# A nanobody against a Caulobacter phosphopantetheine-binding protein

The nanobody covered a largely helical surface of a phosphopantetheine-binding protein from a Caulobacter species. The site had a hydrophobic middle, with acidic residues and a loop on one side and an arginine on another.

Target sequence: MSAQAMVKQDGGQDSVRRVLALVDAMLARKQRPAAAPDGDLREAGLSSLDTVNLMLAVEGEFDLFLPQDEMTPENFRSAEAIARLVERVA

Starting nanobody: QVQLQESGGGLVQAGGSLRLSCAASGYTSSIRLMGWYRQAPGKEREFVAAILSNGFIIYADSVKGRFTISRDNAKNTVYLQMNSLKPEDTAVYYCAAIDRGNYENPYWGQGTQVTVSS

The two are predicted to dock like this:
């Protein structure tokens, strides 16, 4: 197993875990259950404003600025989708 | 260390228009989001509209198509053009600004009253 493959796999799982922590904190404040990594966040109860606030939290957590064209429903559908976005933009 | 000053509120008849302004001063370079919230008597403060530093815009469903948010970066000022006003839009309108990564601790203005008479 190459070091590159191991690092990429660990980085992806770490990113998903960190995004889930942000998502679940937001859901807990709204008194809603924790999300599955692939769970649809709109179905979990996040509004459009919640999604923007989540994006701001993600930018702070990962020390990045998301471009406007990356702020799409597809990229923010789930914690896994957000993590893939983070890995692509970082 | 950010100060927000709203202006442009007032009394207007239903169907009329108003334009609100919010000027930011102080250490504004880290502001990621500026936006508007409102609070009617006996109700909780509710989101109205926001604009991010990258140009992304979001509106509450209740104001889509009637309100337009815009920004003048040179003046660090955000505007809310409110058209087709209804009595239900009557509220104190608050400007908010959010630093990157700190959405739980917005800066707030003092608010400006908007009253829509029937």
């Amino acid at each position: 197993m190459s070091a590159q493959a191991m690092v990429k796999q660990d980085g992806g799982q770490d990113s998903v875990r960190r995004v889930l922590a942000l998502v679940d904190a937001m859901l807990a404040r709204k008194q809603r259950p924790a999300a599955a990594p692939d769970g649809d966040l709109r179905e979990a109860g996040l509004s459009s404003l919640d999604t923007v606030n989540l994006m701001l939290a993600v930018e702070g957590e990962f020390d990045l600025f998301l471009p406007q064209d990356e702020m799409t429903p597809e990229n923010f559908r789930s914690a896994e989708a957000i993590a893939r976005l983070v890995e692509r933009v970082a | 260390q950010v100060q927000l000053q709203e202006s442009g509120g007032g009394l207007v008849q239903a169907g009329g228009s108003l334009r609100l302004s919010c000027a930011a001063s102080g250490y504004t370079s880290s502001i990621r989001l500026m936006g508007w919230y409102r609070q009617a008597p006996g109700k909780e403060r509710e989101f109205v509209a926001a604009i991010l530093s990258n140009g992304f815009i979001i509106y509450a469903d209740s104001v889509k198509g009637r309100f337009t948010i815009s920004r003048d970066n040179a003046k660090n000022t955000v505007y809310l053009q409110m058209n087709s006003l209804k009595p239900e839009d009557t509220a104190v309108y608050y400007c908010a600004a959010i630093d990157r990564g700190n959405y739980e601790n917005p800066y707030w203005g003092q608010g400006t009253q908007v009253t829509v008479s029937s």

Residues were numbered sequentially along each chain, not by an antibody scheme. All structures and binding outcomes here came from computation, and none was measured.

At the start, binder framework residues Y37 and F47 lay against target L49, while CDR2 covered target V52, Q68 and M71. CDR1 and CDR3 met around target L56 and formed salt bridges with target E59, D63 and R29. Each mutant was made from the template, meaning the best design so far, and compared with it.

## I98N

The I98N swap in CDR3 outperformed the starting design in silico and became the template. Asparagine touched target L56 just as isoleucine had, while binder L33 gained contact with target V52 and binder I58 with target L49. A small polar residue may have let its neighbors settle closer to the hydrophobic patch.

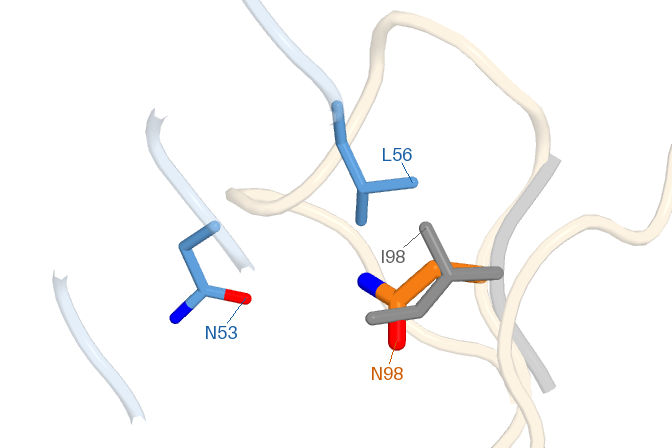
I98N beside target N53 and L56, with the old side chain gray, the new one orange and target residues blue. Here and below, any dashes link polar atoms that lie close in one sampled model; the description keeps to bonds found in a majority of the models.

## G55S and Y103D

Combining G55S in CDR2 with Y103D in CDR3 gave a mutant that underperformed badly in silico. Binder Y103 had spread across target M26, N53, L56 and A57, whereas the short, charged aspartate reached only N53. Serine lost the glycine's faint contact with target Q68, and binder N54 lost its hydrogen bond to the target L66 backbone. The missing ring was a plausible cause, though the swaps were not separated.

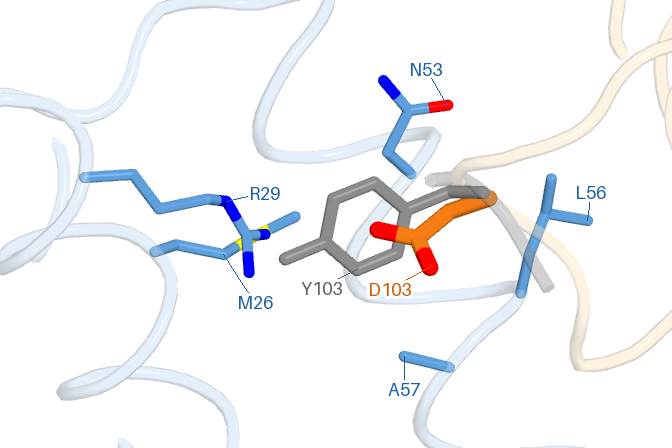
Y103D with target M26, R29, N53, L56 and A57.

## Y103R

Y103R on its own also underperformed the template by a wide margin in silico. Arginine kept contact with target N53 and A57 but gave up M26 and L56, and it placed a positive charge near target R29. With either charge, the contacts with M26 and L56 were lost, suggesting that this spot suited a broad, uncharged ring.

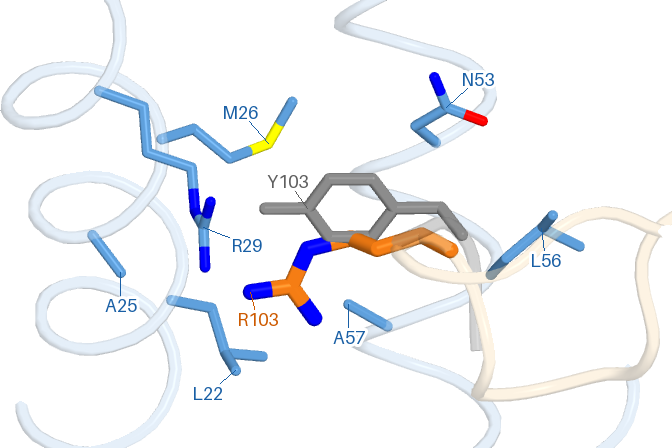
Y103R among target M26, R29, N53, L56 and A57.

## R32Y

In silico, the CDR1 swap R32Y severely underperformed. Binder R32 had rested on target L56 and F65, formed a salt bridge with E59 and donated a hydrogen bond to the L66 backbone. Tyrosine lacked the charge for that salt bridge, but the mutant could not be placed reliably on the target, so its contacts were unknown.

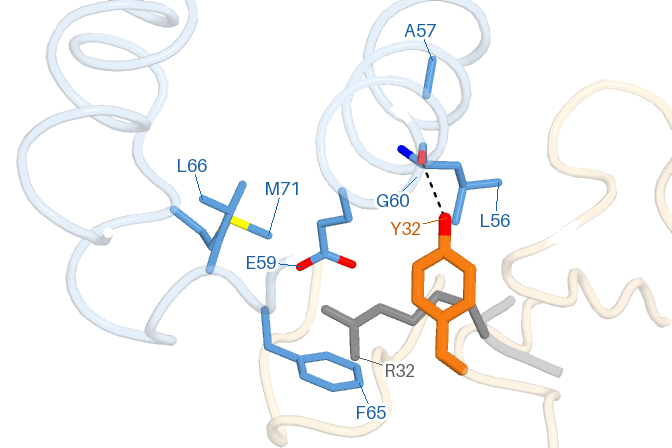
R32Y near target L56, E59, F65 and L66.

## I58L

I58L in CDR2 performed on a par with the template in silico and was not kept. Isoleucine had touched target L49 and V52, and leucine touched S48 and L49. Moving the branch in a hydrophobic side chain of the same size apparently traded one contact for a comparable one.

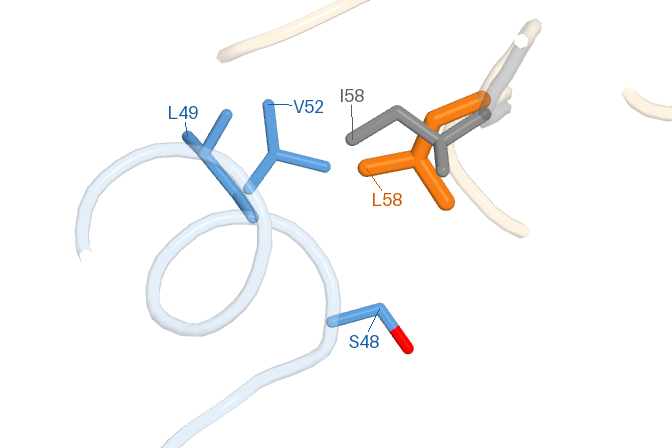
I58L beside target S48, L49 and V52.

## L33N

The CDR1 mutant L33N greatly underperformed in silico. Leucine had spanned target V52 and L56, but asparagine retained only L56. Binder L52 and F56 also lost V52, and binder I58 shifted from target L49 toward S48. A polar amide here seemed to loosen the whole hydrophobic cluster around target V52.

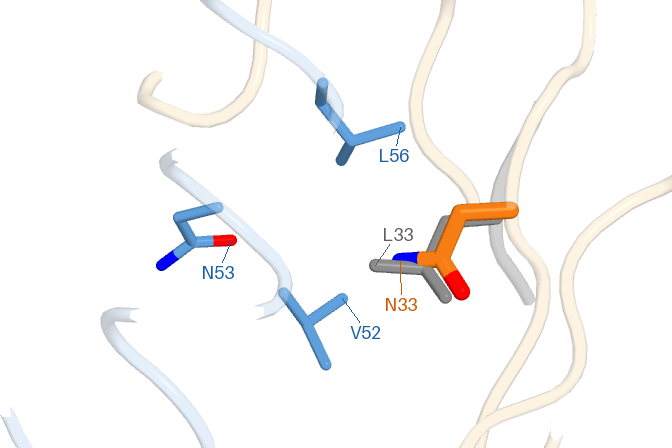
L33N facing target V52, N53 and L56.

## I58V

With I58V, the mutant outperformed the template in silico and replaced it, carrying I98N along. Valine kept the contact with target V52 and exchanged L49 for S48. That exchange did not explain the gain by itself, but a shorter branched side chain may have fitted more easily than isoleucine or leucine.

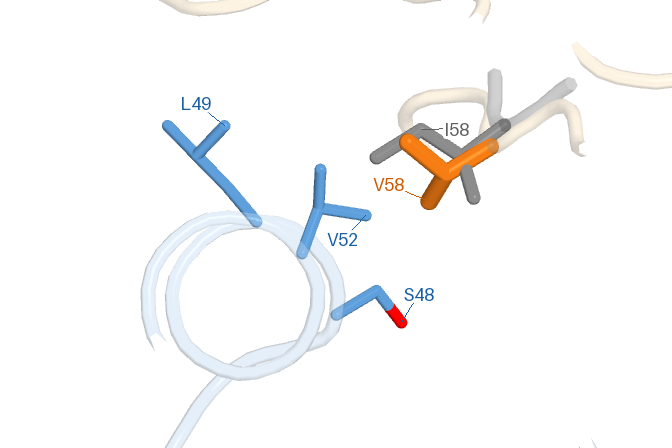
I58V next to target S48, L49 and V52.

## G55A and F56W

The CDR2 pair G55A and F56W underperformed in silico. Tryptophan kept the phenylalanine's contacts with target V52, M55 and M71 and added T51. However, alanine lacked the backbone hydrogen bond that binder G55 had made to target Q68. Binder N54 also lost target L66 and Q68, and binder Y37 left target L49. Either swap could have displaced the loop, and the wider reach of the new ring evidently did not compensate.

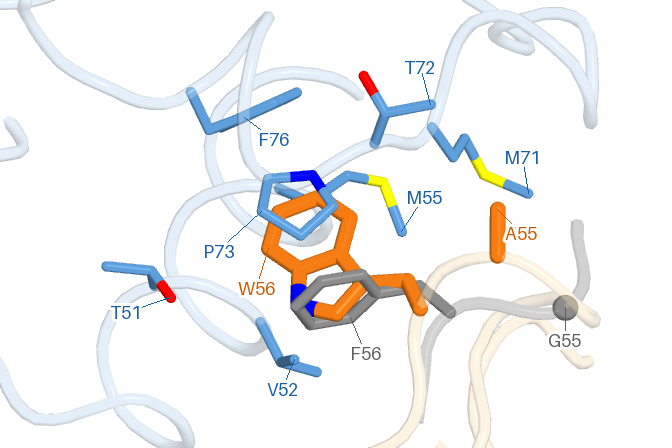
F56W and G55A with target T51, V52, M55 and M71, the old binder laid onto the new pose.

## R32K

Although it preserved the charge, R32K underperformed heavily in silico. Lysine still lay against target L56 and F65, but both the salt bridge with E59 and the hydrogen bond to the L66 backbone disappeared. Together with the tyrosine result, this suggested a need for arginine's long reach and forked guanidinium group, which can engage separate partners at once.

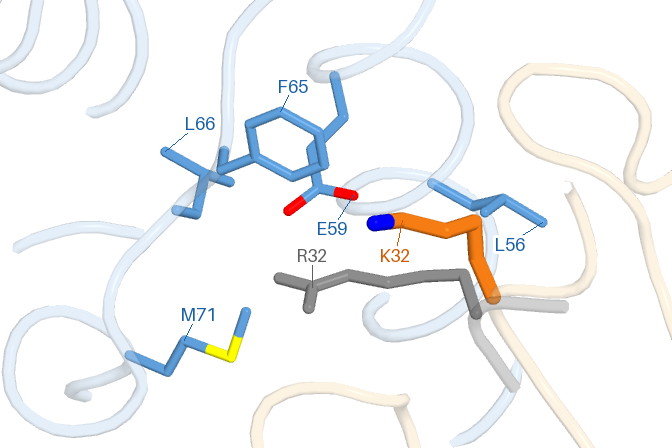
R32K with target L56, E59, F65 and L66.

## V58T and R100H

Made together, V58T in CDR2 and R100H in CDR3 outperformed the template in silico, and both were carried forward. Threonine, close to valine in shape, kept target V52 and let go of S48. Histidine preserved arginine's contacts with target E59 and F65 and its hydrogen bond to the L64 backbone. It gave up the salt bridge with target D63 and a hydrogen bond to the E59 backbone, and binder G101 lost its backbone bond to target L56.

These losses left the gain unexplained, and neither swap could be credited alone. The D63 salt bridge did appear dispensable in this combination.

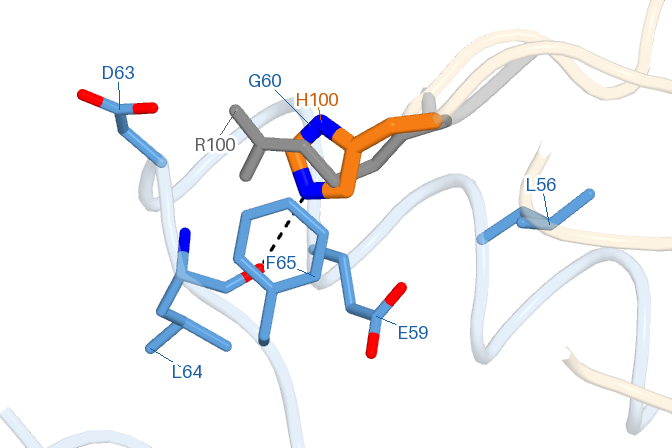
R100H alongside target E59, D63, L64 and F65.

## N98I

N98I, which restored the original residue, underperformed in silico. Both side chains touched target L56, but with isoleucine, binder L33 and F56 lost contact with target V52. This mirrored the earlier swap at this position and supported the idea that it acted through the packing of other residues.

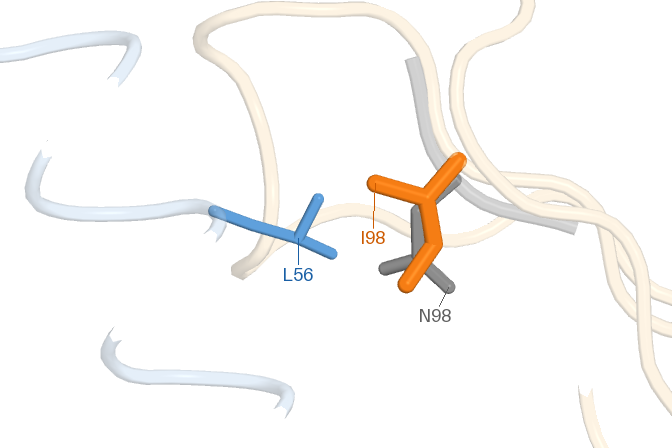
N98I beside target L56.

## H100D

The H100D swap left the mutant underperforming by a large margin in silico. Histidine had sat against target E59 and F65 and bonded to the L64 backbone, while aspartate held no lasting contact. Its negative charge was probably repelled by target E59 and D63. Unlike arginine or histidine, it also had no side-chain donor to offer a backbone carbonyl.

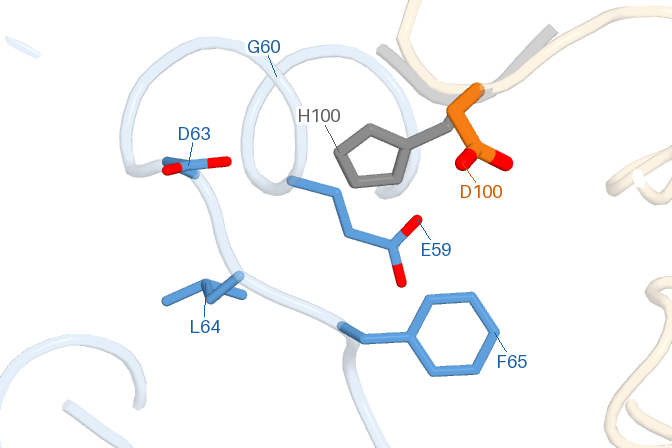
H100D near target E59, D63, L64 and F65.

## G55Q

G55Q neither outperformed nor underperformed in silico to any clear degree, so glycine stayed. Glutamine maintained the backbone hydrogen bond to target Q68 and added no contact of its own. The position could therefore accept a side chain, which cautioned against blaming the earlier serine and alanine mutants simply on the loss of glycine.

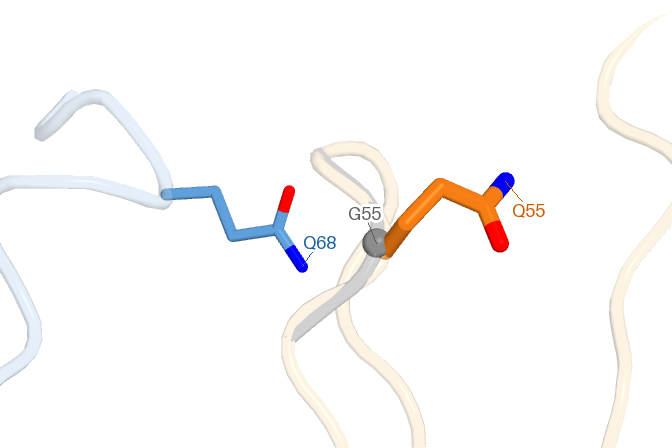
G55Q next to target Q68.

## N98F

The N98F mutant markedly underperformed the template in silico. Phenylalanine touched target L56, as asparagine had, and binder R32 gained target M71. Elsewhere, however, binder Y37 lost target L49, and binder N54 and G55 lost their hydrogen bonds to target L66 and Q68. The bulky ring may have shifted the nanobody on the site, consistent with asparagine faring better than both larger hydrophobic residues.

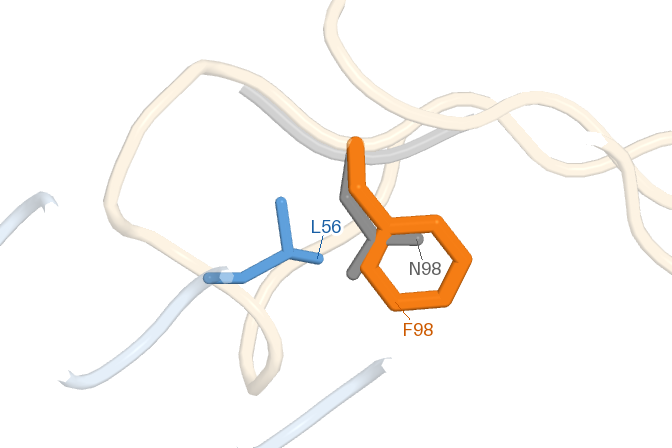
N98F beside target L56.

## D99G

In CDR3, D99G underperformed sharply in silico. Aspartate and glycine both only grazed target L56, and the mutant even gained contacts, between binder N54 and target M71 and between binder H100 and the target E59 backbone. The interface thus offered no explanation. The aspartate may have helped hold CDR3 in shape, with glycine leaving the loop too flexible.

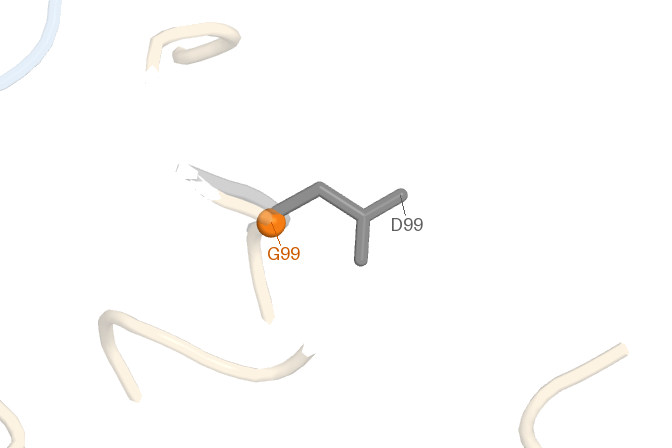
D99G, with no target residue close enough to be drawn.

## F56L and Y59F

Paired in CDR2, F56L and Y59F underperformed in silico and were dropped. Leucine kept target M55 and reached P73, but lost V52 and M71. Binder Y59 had only brushed target S48, and phenylalanine there made no persistent contact. Hydrogen bonds to target Q68 passed from binder G55 to S53 and N54, while N54 lost target L66 and binder Y37 lost target L49. The smaller side chain at position 56 may have let the loop slide, but Y59F could also have contributed.

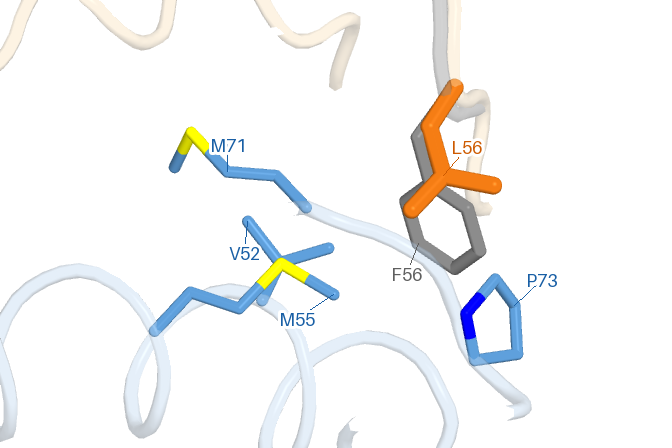
F56L with target V52, M55, M71 and P73, the old binder laid onto the new pose.

## The resulting design

The best design was the template established by V58T and R100H, which differed from the start by I58T, I98N and R100H. It far outperformed the starting nanobody in silico, and its interface was predicted with confidence.

Final nanobody: QVQLQESGGGLVQAGGSLRLSCAASGYTSSIRLMGWYRQAPGKEREFVAAILSNGFITYADSVKGRFTISRDNAKNTVYLQMNSLKPEDTAVYYCAANDHGNYENPYWGQGTQVTVSS

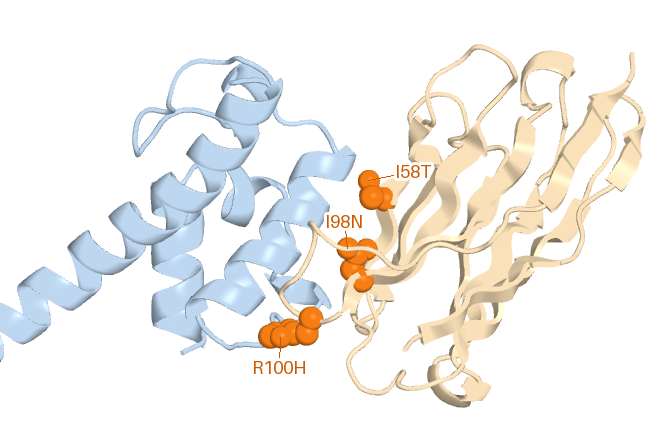
The whole final complex, with the target pale blue, the binder pale orange and the side chains that differ from the start as orange spheres.

## What the target wanted from a binder

The predictions favored hydrophobic cover over the middle of the site. Binder L33 spanned target V52 and L56, binder L52 and F56 covered V52 and M71, and binder Y37 and F47 met L49. Binder Y103 supplied an aromatic ring across target M26, N53, L56 and A57, plus a hydrogen bond to R29, which also paired with binder E104.

Along the acidic edge and loop, the predictions favored well-placed hydrogen-bond donors. Arginine at binder position 32 joined target E59 to the L66 backbone, histidine or arginine at 100 reached the L64 backbone, and binder N54 and the backbone at 55 held target L66 and Q68. Compact side chains suited two supporting binder positions: asparagine at 98, and valine or threonine at 58, the latter tested only alongside R100H.

The binder swaps to avoid, by these predictions, were lysine or tyrosine at 32, a polar amide at 33, larger hydrophobic residues at 98, glycine at 99, an acid at 100 and a charged residue at 103. Replacing binder F56 was also disfavored, though it was only ever tried with a second swap.